Q: The target is an FeS cluster biogenesis domain-containing protein from Thermoactinomycetaceae, or possibly one domain of it: MEIQVTGPAAKALRSKQGSETVAWRLAAVHAGCGCGEDLLFEMERDHPRPDDVWLKAEGIPFLIDPHSRSYLDRKLVVDYCEERGTFTLKSDSQIYRSHIRL

The starting binder is a nanobody: EVQLVESGGGLVQAGGSLGLSCSASGLTSPILEAGWYRQAPGKQREFVARITSSGSTDYADTVKGRFTISRDNAKNTVYLQMNSLKPEDTAVYYCSSVDSDYDQYWGQGTLVTVSS

Structure prediction before any mutation:
Amino acid sequence: MEIQVTGPAAKALRSKQGSETVAWRLAAVHAGCGCGEDLLFEMERDHPRPDDVWLKAEGIPFLIDPHSRSYLDRKLVVDYCEERGTFTLKSDSQIYRSHIRL
Amino acid sequence: EVQLVESGGGLVQAGGSLGLSCSASGLTSPILEAGWYRQAPGKQREFVARITSSGSTDYADTVKGRFTISRDNAKNTVYLQMNSLKPEDTAVYYCSSVDSDYDQYWGQGTLVTVSS
Repeated sequence: MEIQVTGPAAKALRSKQGSETVAWRLAAVHAGCGCGEDLLFEMERDHPRPDDVWLKAEGIPFLIDPHSRSYLDRKLVVDYCEERGTFTLKSDSQIYRSHIRL
Repeated sequence: EVQLVESGGGLVQAGGSLGLSCSASGLTSPILEAGWYRQAPGKQREFVARITSSGSTDYADTVKGRFTISRDNAKNTVYLQMNSLKPEDTAVYYCSSVDSDYDQYWGQGTLVTVSS
């Protein structure tokens, strides 16, 4: 599993990384009733948990738990739109979440 | 080579206290965060406590108020004071550290057994 961080995204993540930020967690969160579930994808500050996968790109650390990993493609891209001030998490085949504000 | 070595594990009666330490050697970068995790037989490894380079601490709800994490930066050592121990605290305790290059290291573990 690998991650690409675009130039604008790397600059934006570095500017938002505080002294207490250890890594950026990429997570799939279930939202919905027990009959069917929508997946929401999040990017947020976090600390390592047991069995996390670490990914690094452009000197920026990411964490993915085993559950969330099962919903993500092998190659991820984090992009940033300077005009909107928002991030996008995607792969070659799909957009997992757009308009992420940190 | 970075090595983390835990010590202080052993057998203790319920209600007792035990202190663990974790010494780091071979570090090439400053430590951002250190912590303790534990694994009981047949269970997944779980978070116990962490301390950041600024001194901020965090604890699992199951140990809050009973366990205290601290550190000695001069010795590159992290401590876990465990008070009011319960049989449910029986586990192998692992220390972990994350350095400023975002590399994570683990110790080999020390066994804590709390008898009823």

How does it sit?

A: All structures and outcomes here are a model's predictions, not verified by measurement. Numbering is sequential along each chain, without an antibody scheme.

The binder's CDR3 meets the target's strands. V98 and Q104 lie against target W54, with Q104 also hydrogen-bonding to it and touching target P48. Binder D101 and Y102 make backbone hydrogen bonds to target K56, which forms a salt bridge with binder D103. Y102 also reaches target Q17 and P61.

Along the target's loops, binder T52 and S54 hydrogen-bond to E20, binder E33 meets V22 and H47, and binder R50 rests on H47. Framework residues Y37 and R45 cover target P50, and Y37 bonds to the backbone of target P48.

Q: What's the predicted effect on binding of D to Q at binder position 101?

A: Strongly negative, with no reliable pose for the mutant. D101 bonds to target K56 through its backbone, which glutamine also has, so the contacts don't explain this.

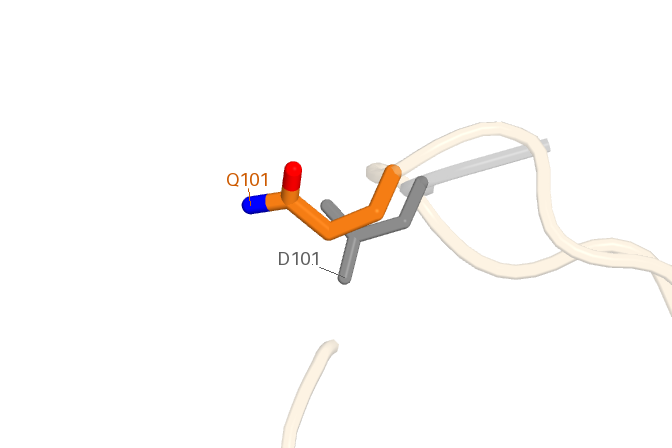
D to Q at position 101, with no target residue near enough to draw; in close-ups, old side chains are gray, new ones orange and target residues blue. The close-ups each come from a single predicted structure, whose polar contacts are dashed; the discussion ignores those that don't recur across predictions.

Q: What are E to Y at position 33, T to H at 52 and S to Y at 54 likely to do together?

A: Likely diminish binding greatly. The model cannot place this mutant with confidence. Three hydrogen-bonding partners of target H47 and E20 become rings, which may crowd those loops, though no single edit can be blamed.

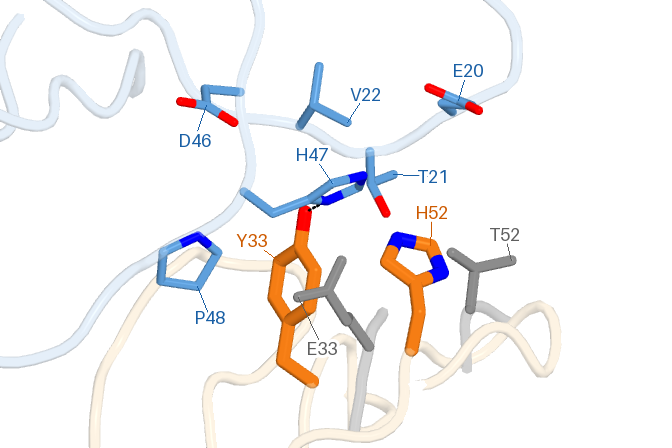
E to Y at position 33 and T to H at 52, near target E20, V22 and H47.

Q: With T to I at position 52 alone, is binding predicted to be tighter or looser than the running best's?

A: Much looser, without a dependable pose. Threonine both touches target E20 and hydrogen-bonds to it. Isoleucine keeps the branched shape but lacks the hydroxyl, suggesting that a polar group matters here.

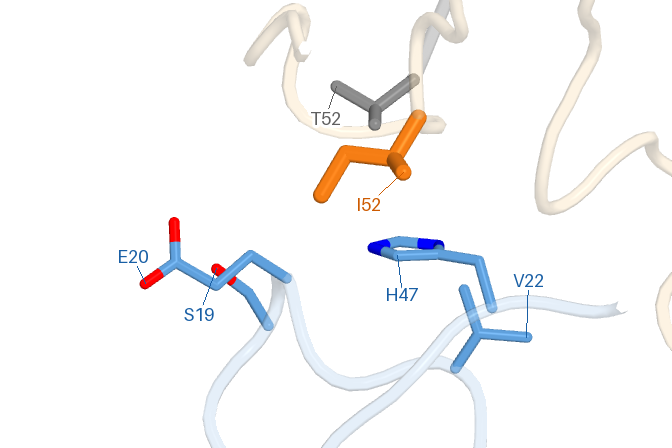
T to I at position 52, near target S19, E20, V22 and H47.

Q: In the model, does T to Q at position 52 tighten or loosen the complex?

A: Neither; it comes out about the same. Glutamine hydrogen-bonds to the backbone of target E20, which fits a preference for polar side chains. With no gain, T52 stays.

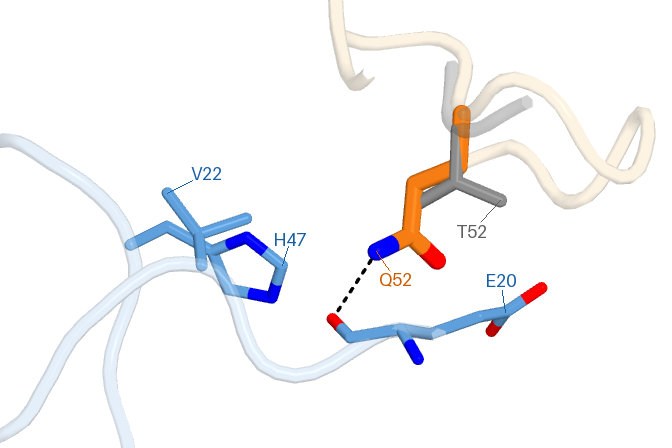
T to Q at position 52, near target E20, V22 and H47.

Q: Are E to I at position 33, T to H at 52 and Y to D at 102 likely to hurt the interaction?

A: Yes, they likely hurt it badly, and no convincing pose emerges. Isoleucine cannot hydrogen-bond to target H47, and aspartate has no ring to lay on target P61. Either loss, or the histidine beside target E20, could be responsible.

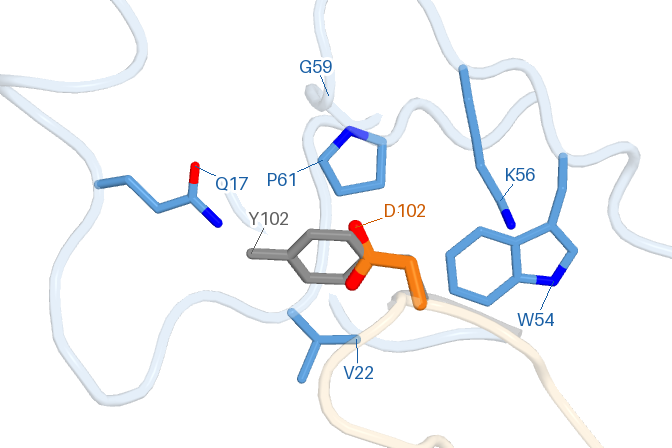
Y to D at position 102, laid onto the earlier design's pose near target Q17, K56 and P61.

Q: Is the mutant with D to F at position 101 a stronger or weaker predicted binder than the running best?

A: Far weaker, with its placement uncertain. As with glutamine, the backbone that bonds to target K56 is still available, so the cause is unclear.

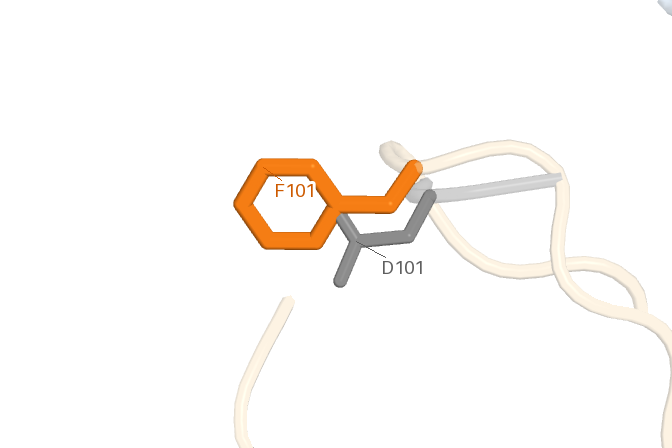
D to F at position 101, with no target residue near enough to draw.

Q: What's the computed effect of E to Q at position 33, R to Y at 50, V to L at 98 and Q to L at 104?

A: Strongly negative; the model finds no pose it trusts. The first two edits alter the partners of target H47, and the others alter those of target W54. Disturbing both patches may be too much, but their effects can't be separated.

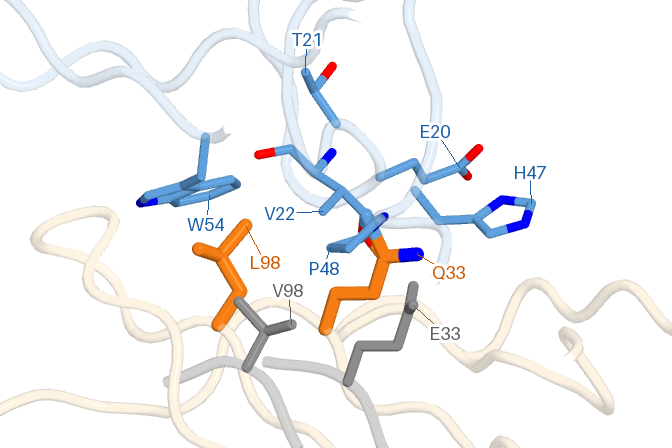
E to Q at position 33 and V to L at 98, near target V22, H47, P48 and W54.

Q: What's Q to V at position 104 likely to do to binding?

A: Likely reduce it sharply, leaving no clear pose. Glutamine stretches across target P48 and W54 and hydrogen-bonds to the latter. Valine is shorter and branches next to the backbone, so it may fail to cover that surface.

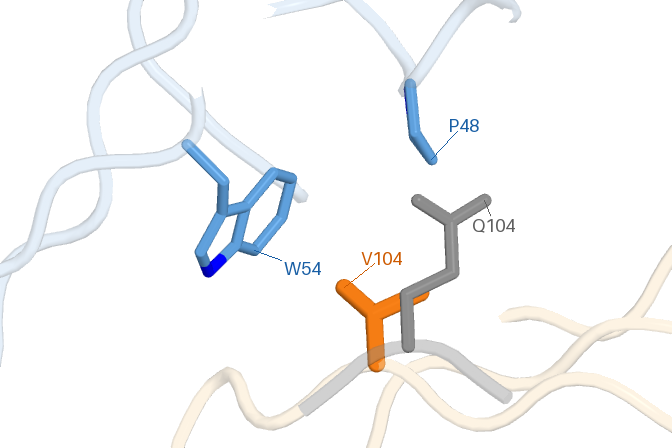
Q to V at position 104, near target P48 and W54.

Q: Should V to M at position 98, D to W at 101 and Q to Y at 104 give tighter or looser binding than the running best?

A: Much looser in the prediction, again without a settled pose. Both binder residues against target W54 grow, as does the one bonded to target K56. Crowding is plausible but can't be traced to one edit.

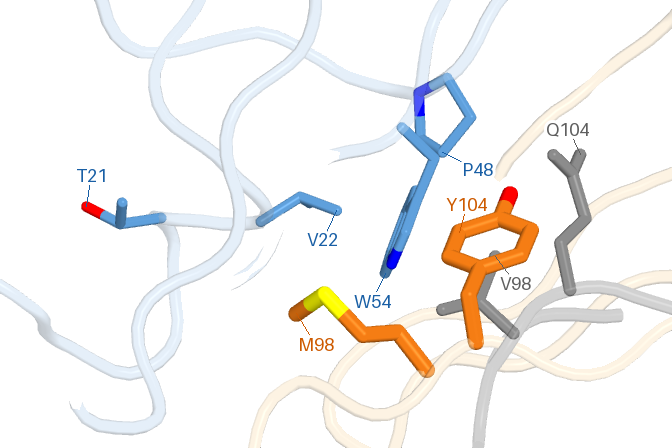
Q to Y at position 104 and V to M at 98, near target V22, P48 and W54.

Q: In the model, do S to G at position 29, S to T at 54 and Q to L at 104 tighten or loosen the complex?

A: They tighten it, and this mutant becomes the running best. Binder position 29 has no lasting contact before or after, and T54 keeps the hydrogen bond to target E20. L104 gives up the hydrogen bond to target W54 but still lies against it and P48, nonpolar rings that suit leucine. Binder Y102 gains a backbone bond to target W54 and loses its bond to target Q17. The credit belongs to the edits as a set.

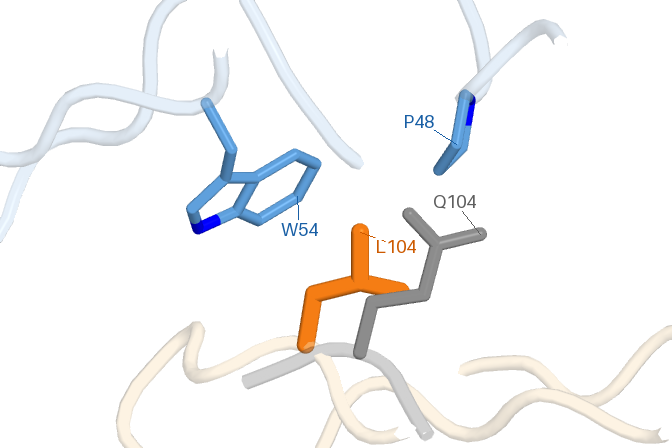
Q to L at position 104, near target P48 and W54.

Q: Is V to I at position 98 likely to hurt the interaction?

A: No, it probably stays about the same. Valine here touches target V22 and W54, and isoleucine's extra carbon reaches P48 as well. That brings no clear benefit, so valine is kept.

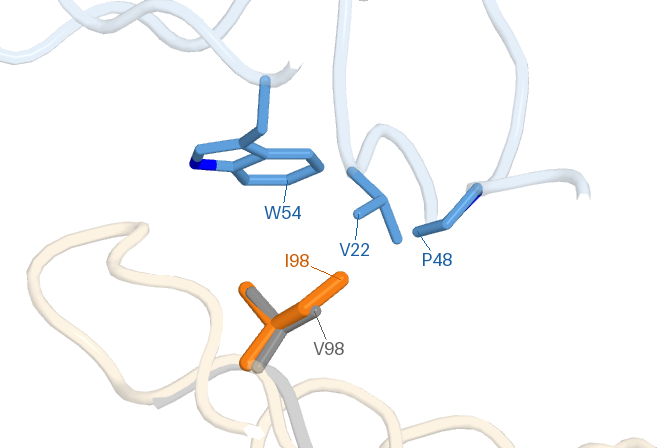
V to I at position 98, near target V22, P48 and W54.

Q: Is the mutant with D to L at position 101 a stronger or weaker predicted binder?

A: Neither, about on par with the running best, which stands. Leucine keeps the backbone bond to target K56, so the acid seems dispensable in this design. The contacts don't show why glutamine and phenylalanine fared so differently in the starting one.

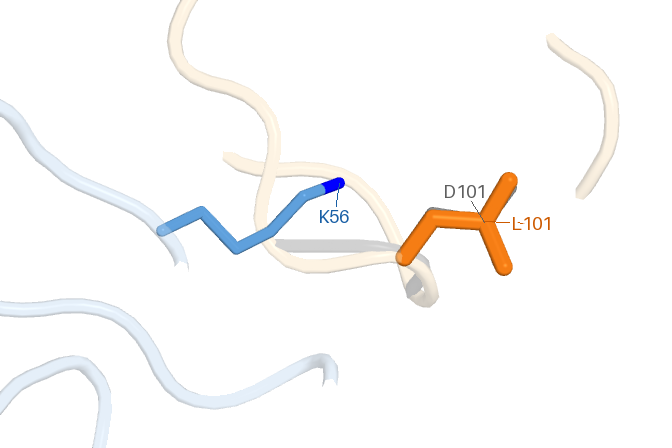
D to L at position 101, near target K56.

Q: What's the predicted effect of S to P at position 53?

A: Positive, making this the running best. Serine only grazes target S19, whereas proline rests against target E20 and V22. Binder Y102 now touches V22 too. Proline offers a nonpolar surface and restricts the backbone, so it may both fill space and steady CDR2.

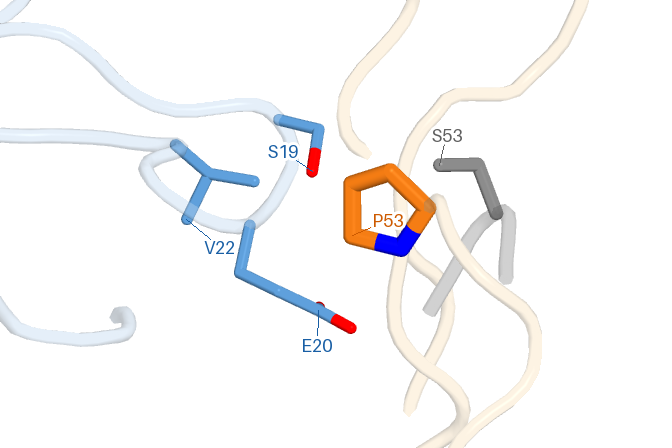
S to P at position 53, near target S19, E20 and V22.

Q: What are T to G at position 54, V to I at 98, Y to F at 102 and L to F at 104 likely to do?

A: Likely little, so none is carried forward. Binder G54 bonds to target E20 through its backbone, and I98 reaches target V22 and P48 besides W54. Both phenylalanines keep their predecessors' contacts, suggesting that the ring at 102 matters more than its hydroxyl, although gains and losses could be cancelling.

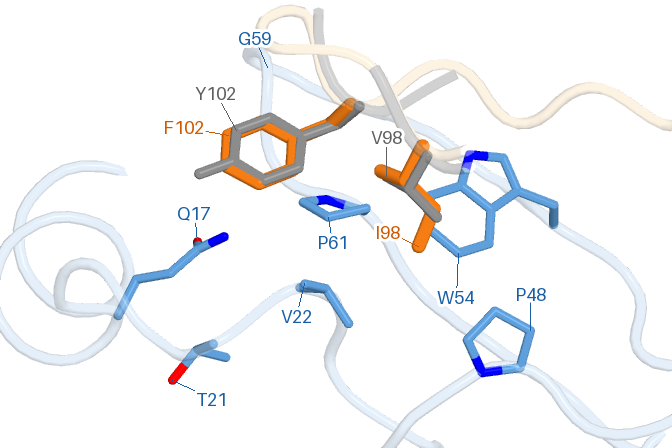
Y to F at position 102 and V to I at 98, near target V22, P48, W54 and P61.

Q: With E to D at position 33, Y to T at 102 and L to I at 104, is predicted binding tighter or looser?

A: Far looser, with no trustworthy pose. Aspartate may fall short of target H47, threonine may not span target V22 and P61, and isoleucine branches early like the valine tried at 104. Any of these could contribute.

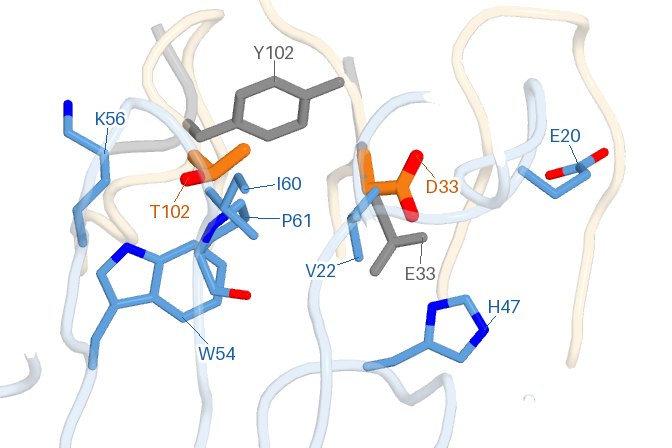
Y to T at position 102 and E to D at 33, laid onto the earlier design's pose near target V22, H47, W54 and P61.

Q: In the model, do T to I at position 28, S to N at 56, D to N at 58 and V to I at 98 tighten or loosen the complex?

A: They tighten it, and all four enter the running best. Binder S56 only brushes target E20, while the longer N56 hydrogen-bonds to it. I98 covers target V22, P48 and W54, and positions 28 and 58 have no steady contact either way. Isoleucine alone made little difference earlier, so the new bond is a plausible contributor, but it isn't tested separately.

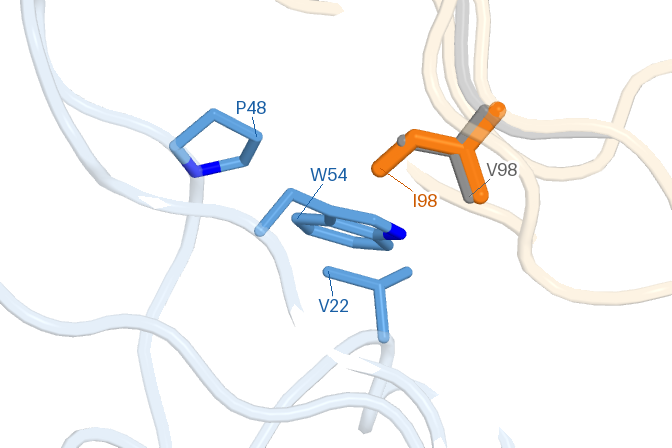
V to I at position 98, near target V22, P48 and W54.

Q: Are I to L at position 98, Y to M at 102, D to S at 103 and L to I at 104 likely to hurt?

A: Yes, likely a great deal; the pose becomes uncertain. The mutant removes the charge that pairs with target K56 and the ring on target P61, and reshapes both side chains against target W54. Their shares of the loss are unknown.

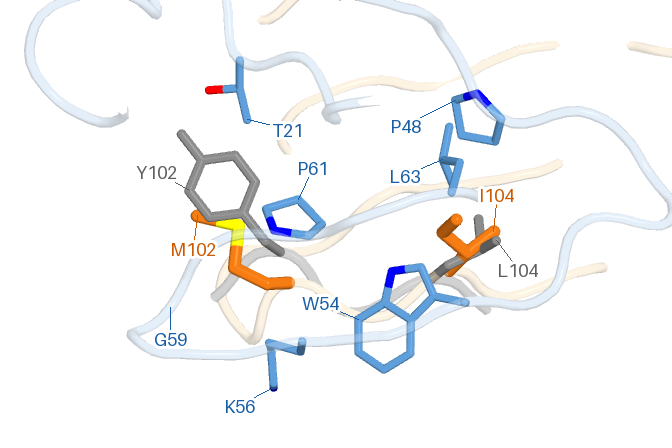
Y to M at position 102 and L to I at 104, near target P48, W54, K56 and P61.

Q: Is the mutant with only Y to S at position 102 a stronger or weaker predicted binder?

A: Weaker, though it keeps a pose. In the running best, Y102 again hydrogen-bonds to target Q17. Serine retains the backbone bond to target W54 and contact with P61, but loses Q17 and V22. Binder N56 also lets go of target E20. The large ring seems to help tie the target's loop and strand patches together.

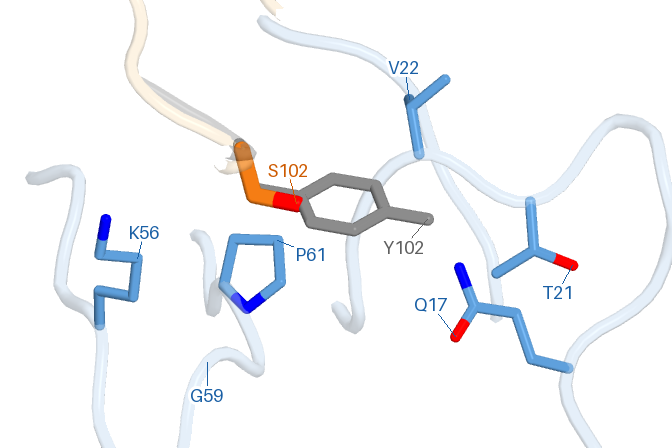
Y to S at position 102, near target Q17, V22 and P61.

Q: What's the computed effect of T to V at position 54, N to R at 56, Y to L at 102 and D to L at 103?

A: Strongly negative, with no credible pose. Valine cannot hydrogen-bond to target E20, and arginine, despite its complementary charge, may be too long there. The leucines remove the aromatic ring and the salt bridge to target K56. No one edit is singled out.

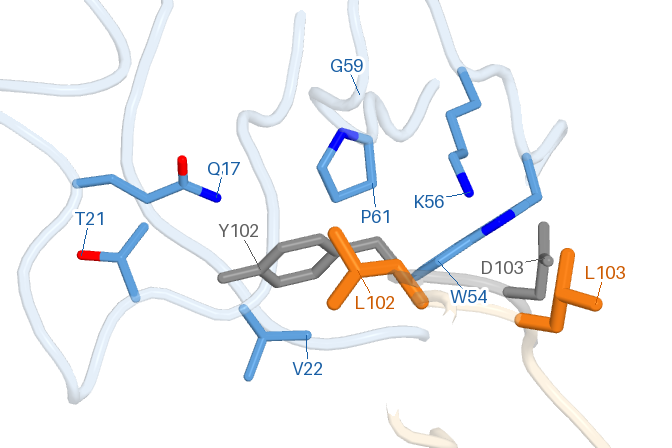
Y to L at position 102 and D to L at 103, near target Q17, V22, K56 and P61.

Q: Which design is best overall?

A: The one carrying I28, G29, P53, T54, N56, N58, I98 and L104. It is predicted to bind far better than the start, with a confidently modelled interface: EVQLVESGGGLVQAGGSLGLSCSASGLIGPILEAGWYRQAPGKQREFVARITPTGNTNYADTVKGRFTISRDNAKNTVYLQMNSLKPEDTAVYYCSSIDSDYDLYWGQGTLVTVSS

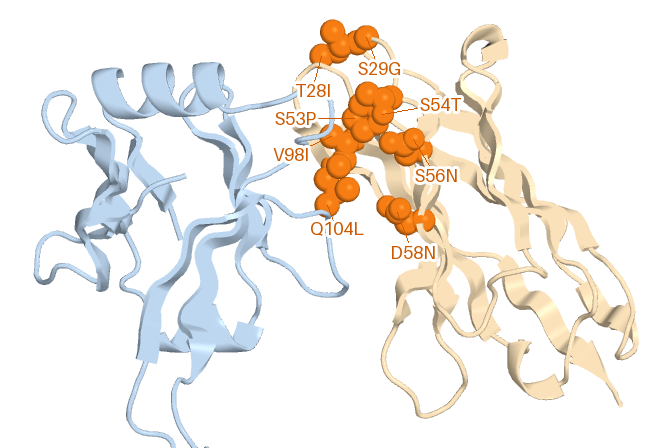
The final complex, with the target pale blue, the binder pale orange and side chains that differ from the start as orange spheres.

Q: What does this target want from a binder?

A: The predictions favor hydrogen-bond donors around target E20, supplied by binder T52, T54 and N56, with P53 nestled against target E20 and V22. Proline at 53 is the only gain isolated to a single edit.

On the nonpolar patch of target V22, P48 and W54, they favor isoleucine or valine at binder position 98 and leucine at 104, where phenylalanine also seems tolerated. Position 102 suits an aromatic ring spanning target V22 and P61.

The best design also keeps binder E33 and R50 against target H47, D103 paired with target K56, and Y37 and R45 over target P50. None is varied alone, though every mutant altering 33, 50 or 103 fares badly.

The predictions argue against isoleucine at 52, valine at 104 and serine at 102. They also urge caution at 101, where glutamine and phenylalanine each cost the starting design its pose even though only the backbone bonds to the target.